Client: What is the target, and how does the starting design sit on it?

The target is a response regulatory domain-containing protein from unclassified Roseovarius: MATRRVLILEDQNVVALDVASMLEDKGYTPVIVCNSAEGANRAIDLALPDLGIVDLGRRERRKRIDTAARLAVHARPVLFLTDGANPLSDLPEAMRDYDIIVKPFSDTCVLRTVESLVLGKGAQGLDLPGEAAALSRATPDTPEGRLS

The starting design is a 75-residue minibinder: MAVNFEKYLKDYEEYEDLKKDIREYNRMVYESAMRSDYLSEEELEEEKRKIEEKERSLEEKYRKLWDEVIRRRRR

The two are predicted to dock like this:
Amino acid sequence: MATRRVLILEDQNVVALDVASMLEDKGYTPVIVCNSAEGANRAIDLALPDLGIVDLGRRERRKRIDTAARLAVHARPVLFLTDGANPLSDLPEAMRDYDIIVKPFSDTCVLRTVESLVLGKGAQGLDLPGEAAALSRATPDTPEGRLS
Amino acid sequence: MAVNFEKYLKDYEEYEDLKKDIREYNRMVYESAMRSDYLSEEELEEEKRKIEEKERSLEEKYRKLWDEVIRRRRR
Repeated sequence: MATRRVLILEDQNVVALDVASMLEDKGYTPVIVCNSAEGANRAIDLALPDLGIVDLGRRERRKRIDTAARLAVHARPVLFLTDGANPLSDLPEAMRDYDIIVKPFSDTCVLRTVESLVLGKGAQGLDLPGEAAALSRATPDTPEGRLS
Repeated sequence: MAVNFEKYLKDYEEYEDLKKDIREYNRMVYESAMRSDYLSEEELEEEKRKIEEKERSLEEKYRKLWDEVIRRRRR
């Protein structure tokens, strides 16, 4: 069964709605948009998402990393978004290999990354050898994700 | 706050219009970044100003969308 519930933690409204609409168009449902770590934590309390997309942010960075960790503890994949500031220095060791997409991004980059994370999790007993592990541990090196 | 936009705004014309505007905006931002080697600093700055103006317009439309979701949630 494919990943269904997606949580997006992003306070830049235009970015949040863009990502939500991309995922809705691909059939992900429900897609829950949260503009704060507190809101995301409440959404997690209500129902654990299958996938998290978490903007690292500037003001709530620690709280957002903690929120992402709640998903990671339950083996739910997390995709980080960033504006290109030093995104790896304050991530827990276990998360430093997670996929990170730098803004601005193409919809192709976001959708490919999300699909790879879902396939790695939802491969129905089949894991992609090495490649799925690499995607869950490292950012894809594509031009679309590396503009700043 | 946590919102499922599709649940509350399915078939709401303003939501569908905003999604199209946002996709156009994001394409504009991405293509401007990809063109940077072909544009002068002044051309890049002009594109930045146009992008910022579009962003402000979209933020206002987005805020109205949140208000509509809140009205429809009955909370």

Consultant: The binder's N-terminal loop makes backbone hydrogen bonds with target Val33 and Asn35. Its second helix lies across target Val14, Leu17 and Asp18 and reaches Pro104 through Ser106, while its first and third helices add Phe5 and Tyr62 against target Leu17. Every structure and effect here is computed by modelling the complex, not measured.

Client: The first candidate carries V3S and I22M. Binder Val3 pairs backbones with target Val33, and Ile22 packs against target Val14, Leu17 and Asp18.

Consultant: Predicted binding is much weaker, with no reliable pose. Flexible methionine may fit that patch less well, or serine may loosen the backbone pairing, but the two effects can't be separated.

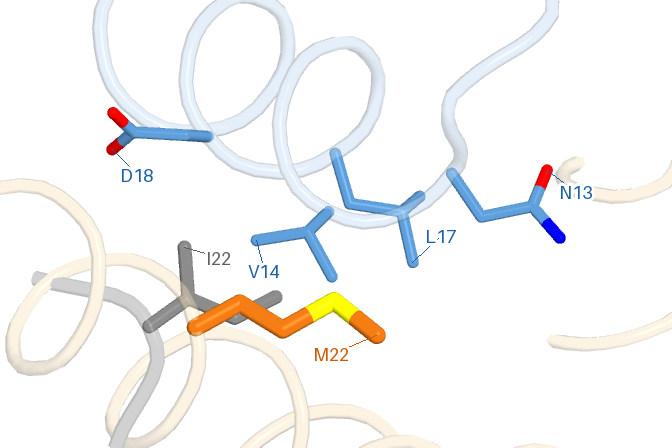
I22M beside target Asn13, Val14, Leu17 and Asp18, with the old side chain gray, the new one orange and target residues blue. In every panel, a dashed line is a polar contact in that particular model; the description keeps to bonds found in a majority of the models.

Client: What about Y15I with A33N? Binder Tyr15 hydrogen-bonds to target Glu24, and Ala33 grazes target Pro104.

Consultant: The modelled interface deteriorates sharply, leaving the binder's placement uncertain. Isoleucine can't supply that hydrogen bond, and polar asparagine may suit the proline ring poorly.

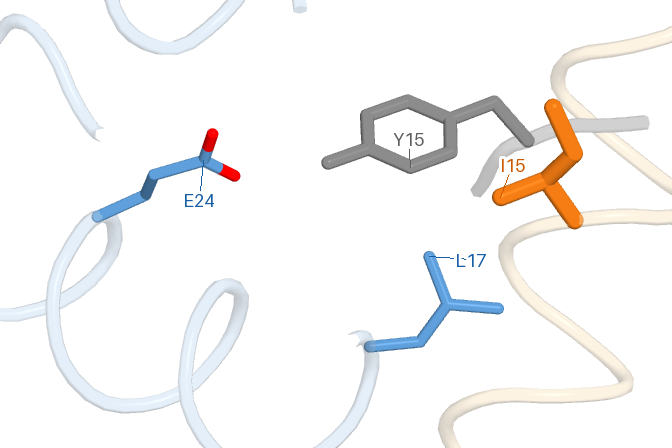
Y15I with target Leu17 and Glu24.

Client: And L18F with E59R? Binder Leu18 just brushes target Leu17, as Glu59 does target Val14.

Consultant: This pair is expected to reduce affinity greatly, and no dependable pose emerges. Added bulk or the reversed charge could be responsible, though such light contacts explain little.

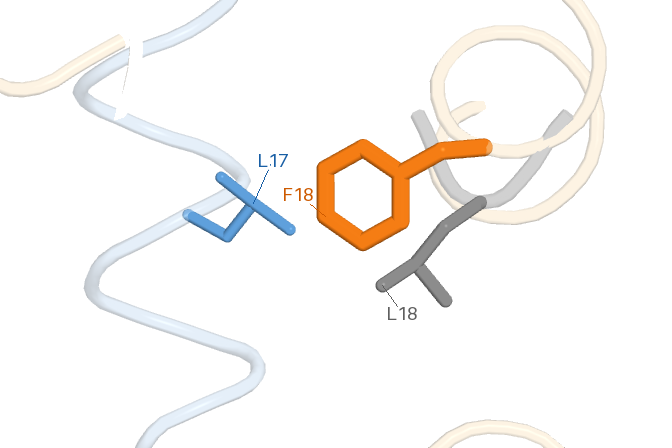
L18F, laid onto the parent's pose, near target Leu17.

Client: Next is E6S alone. Binder Glu6 rests against target Glu24, a like charge.

Consultant: The candidate is predicted to bind more weakly. Removing a repulsion ought to help, but without a trustworthy pose there are no contacts to explain the result.

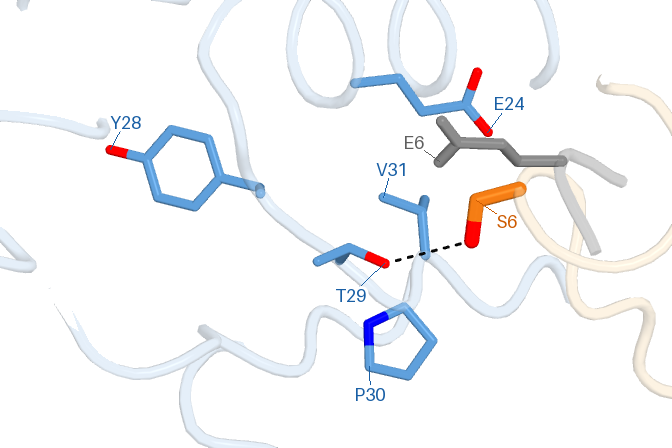
E6S with target Glu24, Tyr28, Thr29, Pro30 and Val31.

Client: How about V29A with Y62F? Binder Val29 lies against target Pro104, and Tyr62 against target Asn13 and Leu17.

Consultant: The modelled interface improves, and this becomes the parent sequence. Both new residues keep those partners. Binder Ala33 now packs on target Pro104, while Glu55 and Glu59 hydrogen-bond to target Gln12 and the Asn13 backbone. Binder Met1 and Tyr15 lose hydrogen bonds, and Asn4 leaves target Ile32. Trimming the side chains may let the helices settle closer, though neither mutation can take the credit alone.

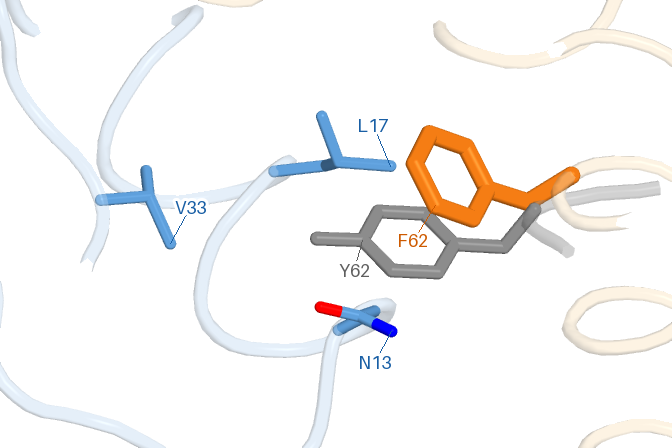
Y62F with target Asn13, Leu17 and Val33.

Client: What does M1Y do? Binder Met1 now only skims target Val33, Cys34, Asn35 and Arg42.

Consultant: Predicted binding is essentially unchanged, so the parent sequence stays. Tyrosine packs along target Val33 through Asn35 and hydrogen-bonds to Asn13 and Asn35. Ordering a flexible terminus may cost what those contacts return.

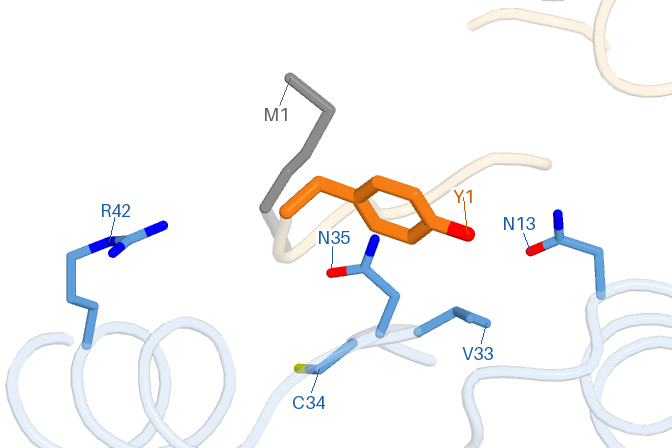
M1Y with target Asn13, Val33, Cys34, Asn35 and Arg42.

Client: Then A29Q with Y30M? Binder Ala29 touches target Pro104, and Tyr30 covers target Phe105 and Ser106.

Consultant: These are predicted to destabilize the complex. Both new residues contact target Pro104, but the packing on Phe105 and Ser106 disappears, and binder Tyr25 and Ala33 lose their contacts too. Losing the ring or crowding the proline could shift the helix.

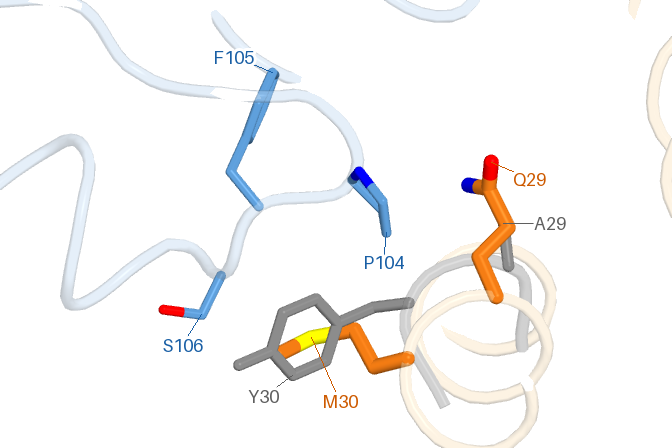
Y30M and A29Q with target Pro104, Phe105 and Ser106.

Client: Consider V3G with L58M. Binder Val3 makes its backbone bond to target Val33, and Leu58 packs on target Val14.

Consultant: Predicted binding is far weaker, and the pose is unresolved. Glycine may make the loop too mobile to pair well, although methionine could also contribute.

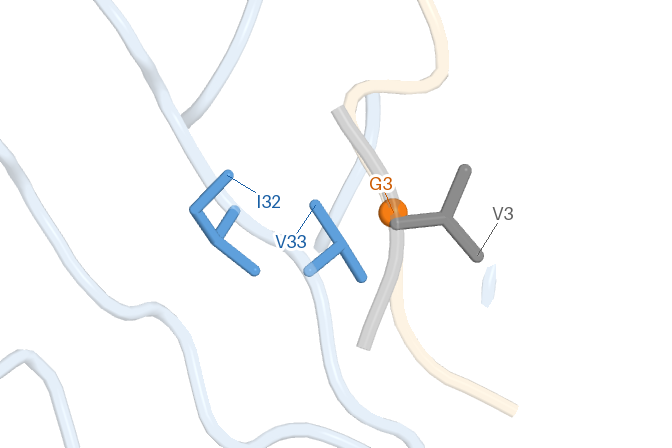
V3G with target Ile32 and Val33.

Client: What of F5T with R23L? Binder Phe5 sits on target Leu17 and Val33, while Arg23 lightly touches target Asp18 and Asp25.

Consultant: The pair is expected to reduce affinity. Thr5 instead hydrogen-bonds to target Glu24 and the Val31 backbone, and Leu23 has no lasting contact. New polar bonds probably don't repay the lost hydrophobic packing, but removing a positive charge near the aspartates may matter too.

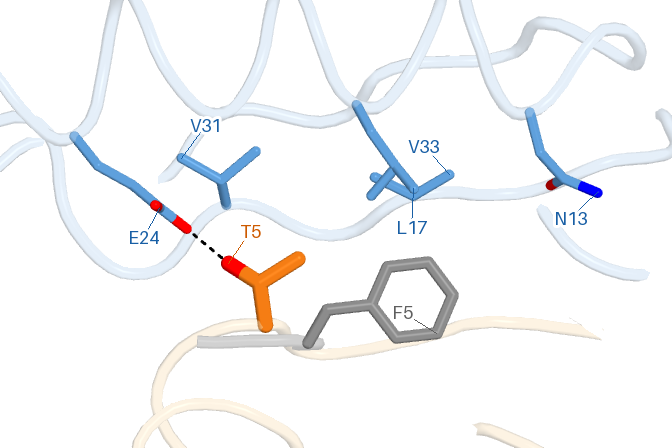
F5T with target Asn13, Leu17, Glu24, Val31 and Val33.

Client: And E6M with E59W? Binder Glu6 still faces target Glu24, and Glu59 hydrogen-bonds to the backbone of target Asn13 and Val14.

Consultant: The candidate is predicted to bind much more weakly, with no convincing pose. Tryptophan can't accept those backbone hydrogen bonds, a plausible cause, though methionine's share is unknown.

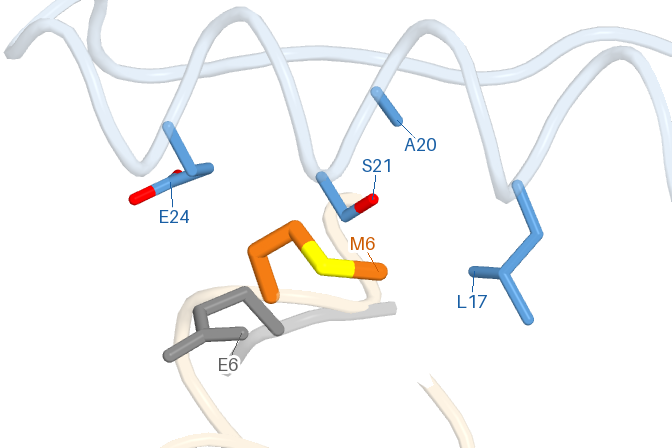
E6M with target Leu17, Ala20, Ser21 and Glu24.

Client: E6S comes up again, now alongside Ala29 and Phe62. It replaces the same glutamate next to target Glu24.

Consultant: Here it is expected to enhance affinity, and it joins the parent sequence. Ser6 hydrogen-bonds to target Glu24, turning a likely repulsion into an attraction. Binder Met1 and Glu59 add hydrogen bonds to target Asn35 and Asn13, while Leu58 leaves target Val14. Given the earlier result, the benefit seems to depend on how the rest of the binder is seated.

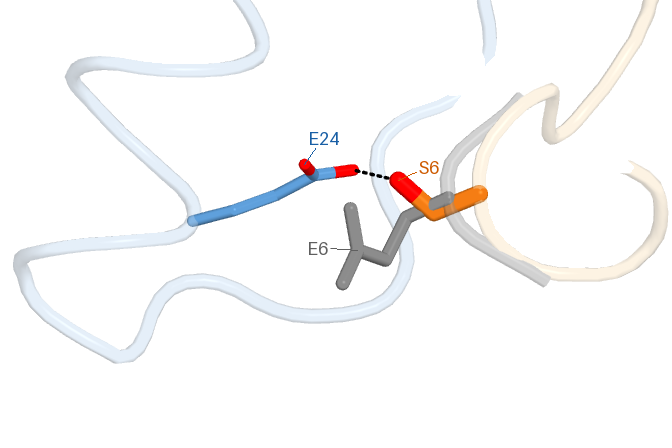
E6S with target Glu24.

Client: What about E31Y with F62W? Binder Glu31 has no persistent target contact, and Phe62 packs on target Asn13 and Leu17.

Consultant: The modelled interface deteriorates greatly. Tyr31 stays clear of the target and Trp62 keeps the same partners, but binder Glu55 loses its bond to target Gln12, and Glu59 its packing on target Asn13. The larger ring may push the third helix outward, though it isn't tested alone.

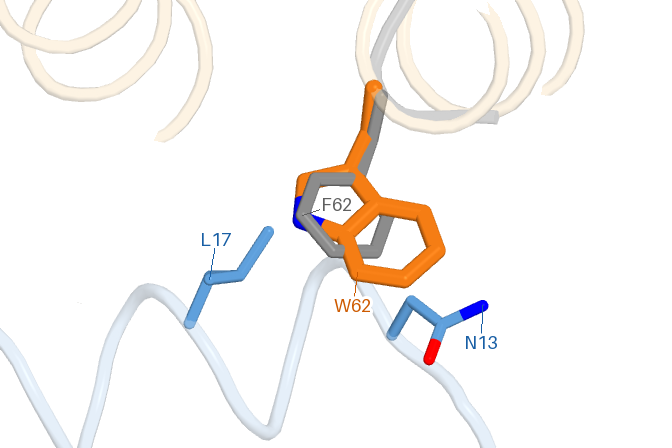
F62W with target Asn13 and Leu17.

Client: And A2F? Binder Ala2 makes glancing contact with target Ile32 through Cys34, Gly39 and Ala43.

Consultant: Predicted binding is weaker. The ring packs against target Ile32, Cys34, Arg42, Ala43 and Leu46, yet binder Met1 loses its hydrogen bonds to target Asn35, and Arg23 its salt bridge to target Asp18. Accommodating the ring probably pulls the loop out of position.

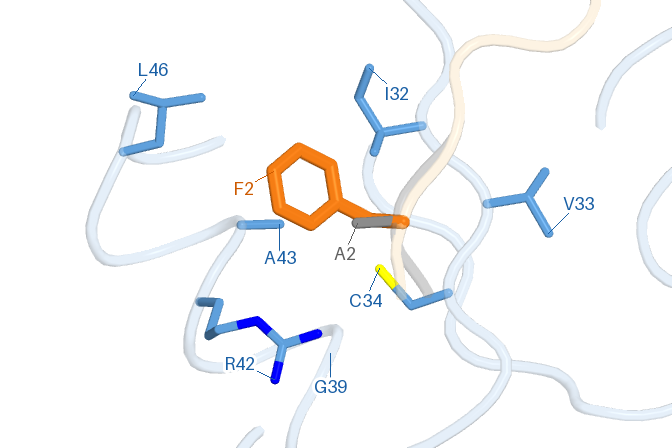
A2F with target Ile32, Val33, Cys34, Gly39, Arg42, Ala43 and Leu46.

Client: How does I22A fare? Binder Ile22 spans target Val14, Leu17 and Asp18.

Consultant: It is predicted to destabilize the complex. Alanine keeps target Leu17 and Asp18 but no longer reaches Val14. Binder Tyr15 and Lys19 move onto target Leu17, apparently without making up for isoleucine's fit.

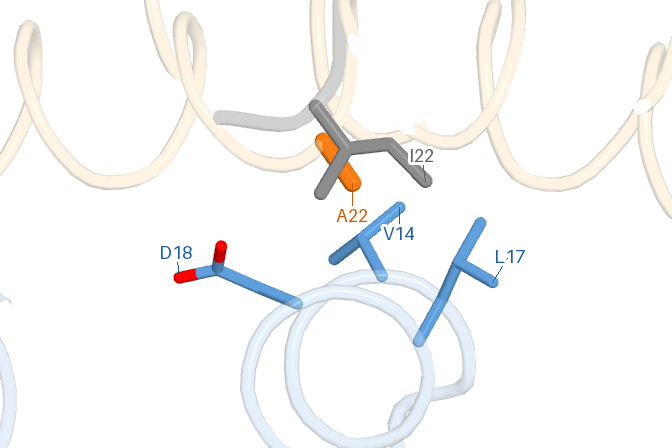
I22A with target Val14, Leu17 and Asp18.

Client: Now V3A with F5L. Binder Val3 pairs with target Val33, and Phe5 packs on target Leu17 and Val33.

Consultant: Expected affinity stays about level, and the parent sequence is kept. Both contact patterns survive, and binder Ala2 settles onto target Cys34 and Gly39, although Met1 loses a bond to target Asn35. Leucine seems able to do phenylalanine's hydrophobic job.

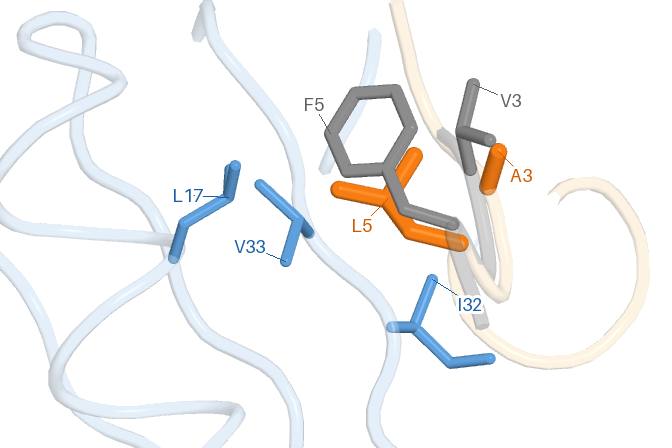
F5L and V3A with target Leu17, Ile32 and Val33.

Client: And V3A by itself, at that backbone pairing with target Val33?

Consultant: It is predicted to bind more weakly. The pairing persists, but binder Met1 again loses a bond to target Asn35. Branched valine may favor an extended backbone, and Leu5 may have offset its loss in the previous candidate.

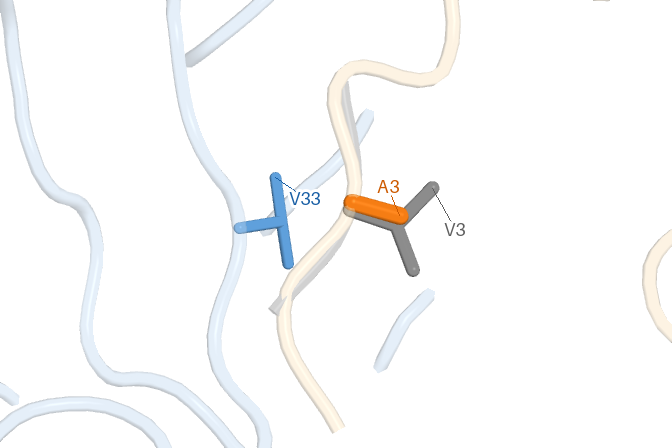
V3A with target Val33.

Client: What about Y8E? Binder Tyr8 makes no sustained contact with the target.

Consultant: The modelled interface deteriorates. Glu8 makes none either, yet binder Met1 loses its backbone pairing with target Asn35, and Glu59 a bond to target Asn13. The effect looks indirect, perhaps through the binder's own packing.

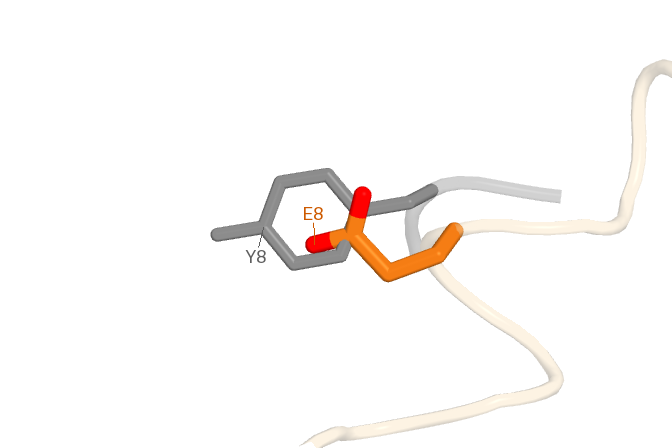
Y8E, with no target residue close enough to draw.

Client: Which design comes out best?

Consultant: The one carrying E6S, V29A and Y62F. It is predicted to bind far more tightly than the starting design, with a confidently modelled interface.

Its sequence is: MAVNFSKYLKDYEEYEDLKKDIREYNRMAYESAMRSDYLSEEELEEEKRKIEEKERSLEEKFRKLWDEVIRRRRR

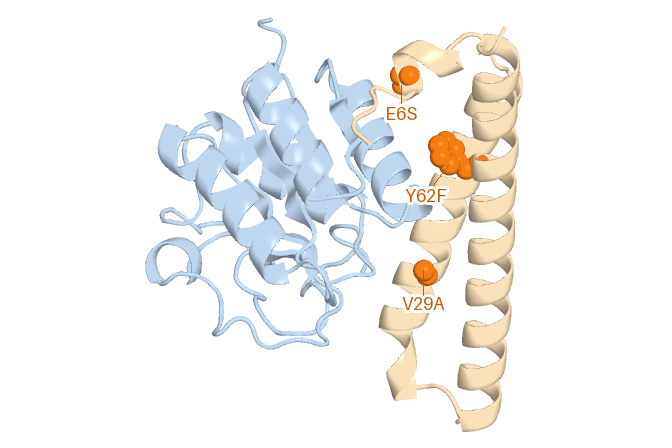
The final complex, with the target pale blue, the binder pale orange and side chains that differ from the start as orange spheres.

Client: So what does this target want from a binder?

Consultant: The predictions favor hydrophobic cover for target Val14, Leu17 and Val33, from binder Phe5, Ile22, Tyr25 and Phe62. They favor an extended N-terminus, with a small residue at position 2 and valine at 3, pairing with target Val33 and Asn35. Near target Pro104 and Phe105, the best design has alanines at 29 and 33 and an aromatic ring at 30.

Around that core, polar partners in the binder complete the modelled interface: Ser6 for target Glu24, once Ala29 and Phe62 are present; Arg23 and Asn26 for target Asp18; and Glu55 and Glu59 for target Gln12 through Val14.

The predictions argue against enlarging position 2, shrinking 3 or 22, or putting glutamate at 8. Less certainly, since these mutations come in pairs, they discourage a polar residue at 5, replacing Tyr30 or Glu59, and tryptophan at 62. Extra contacts seem of little use when they displace the hydrogen bonds that position the binder.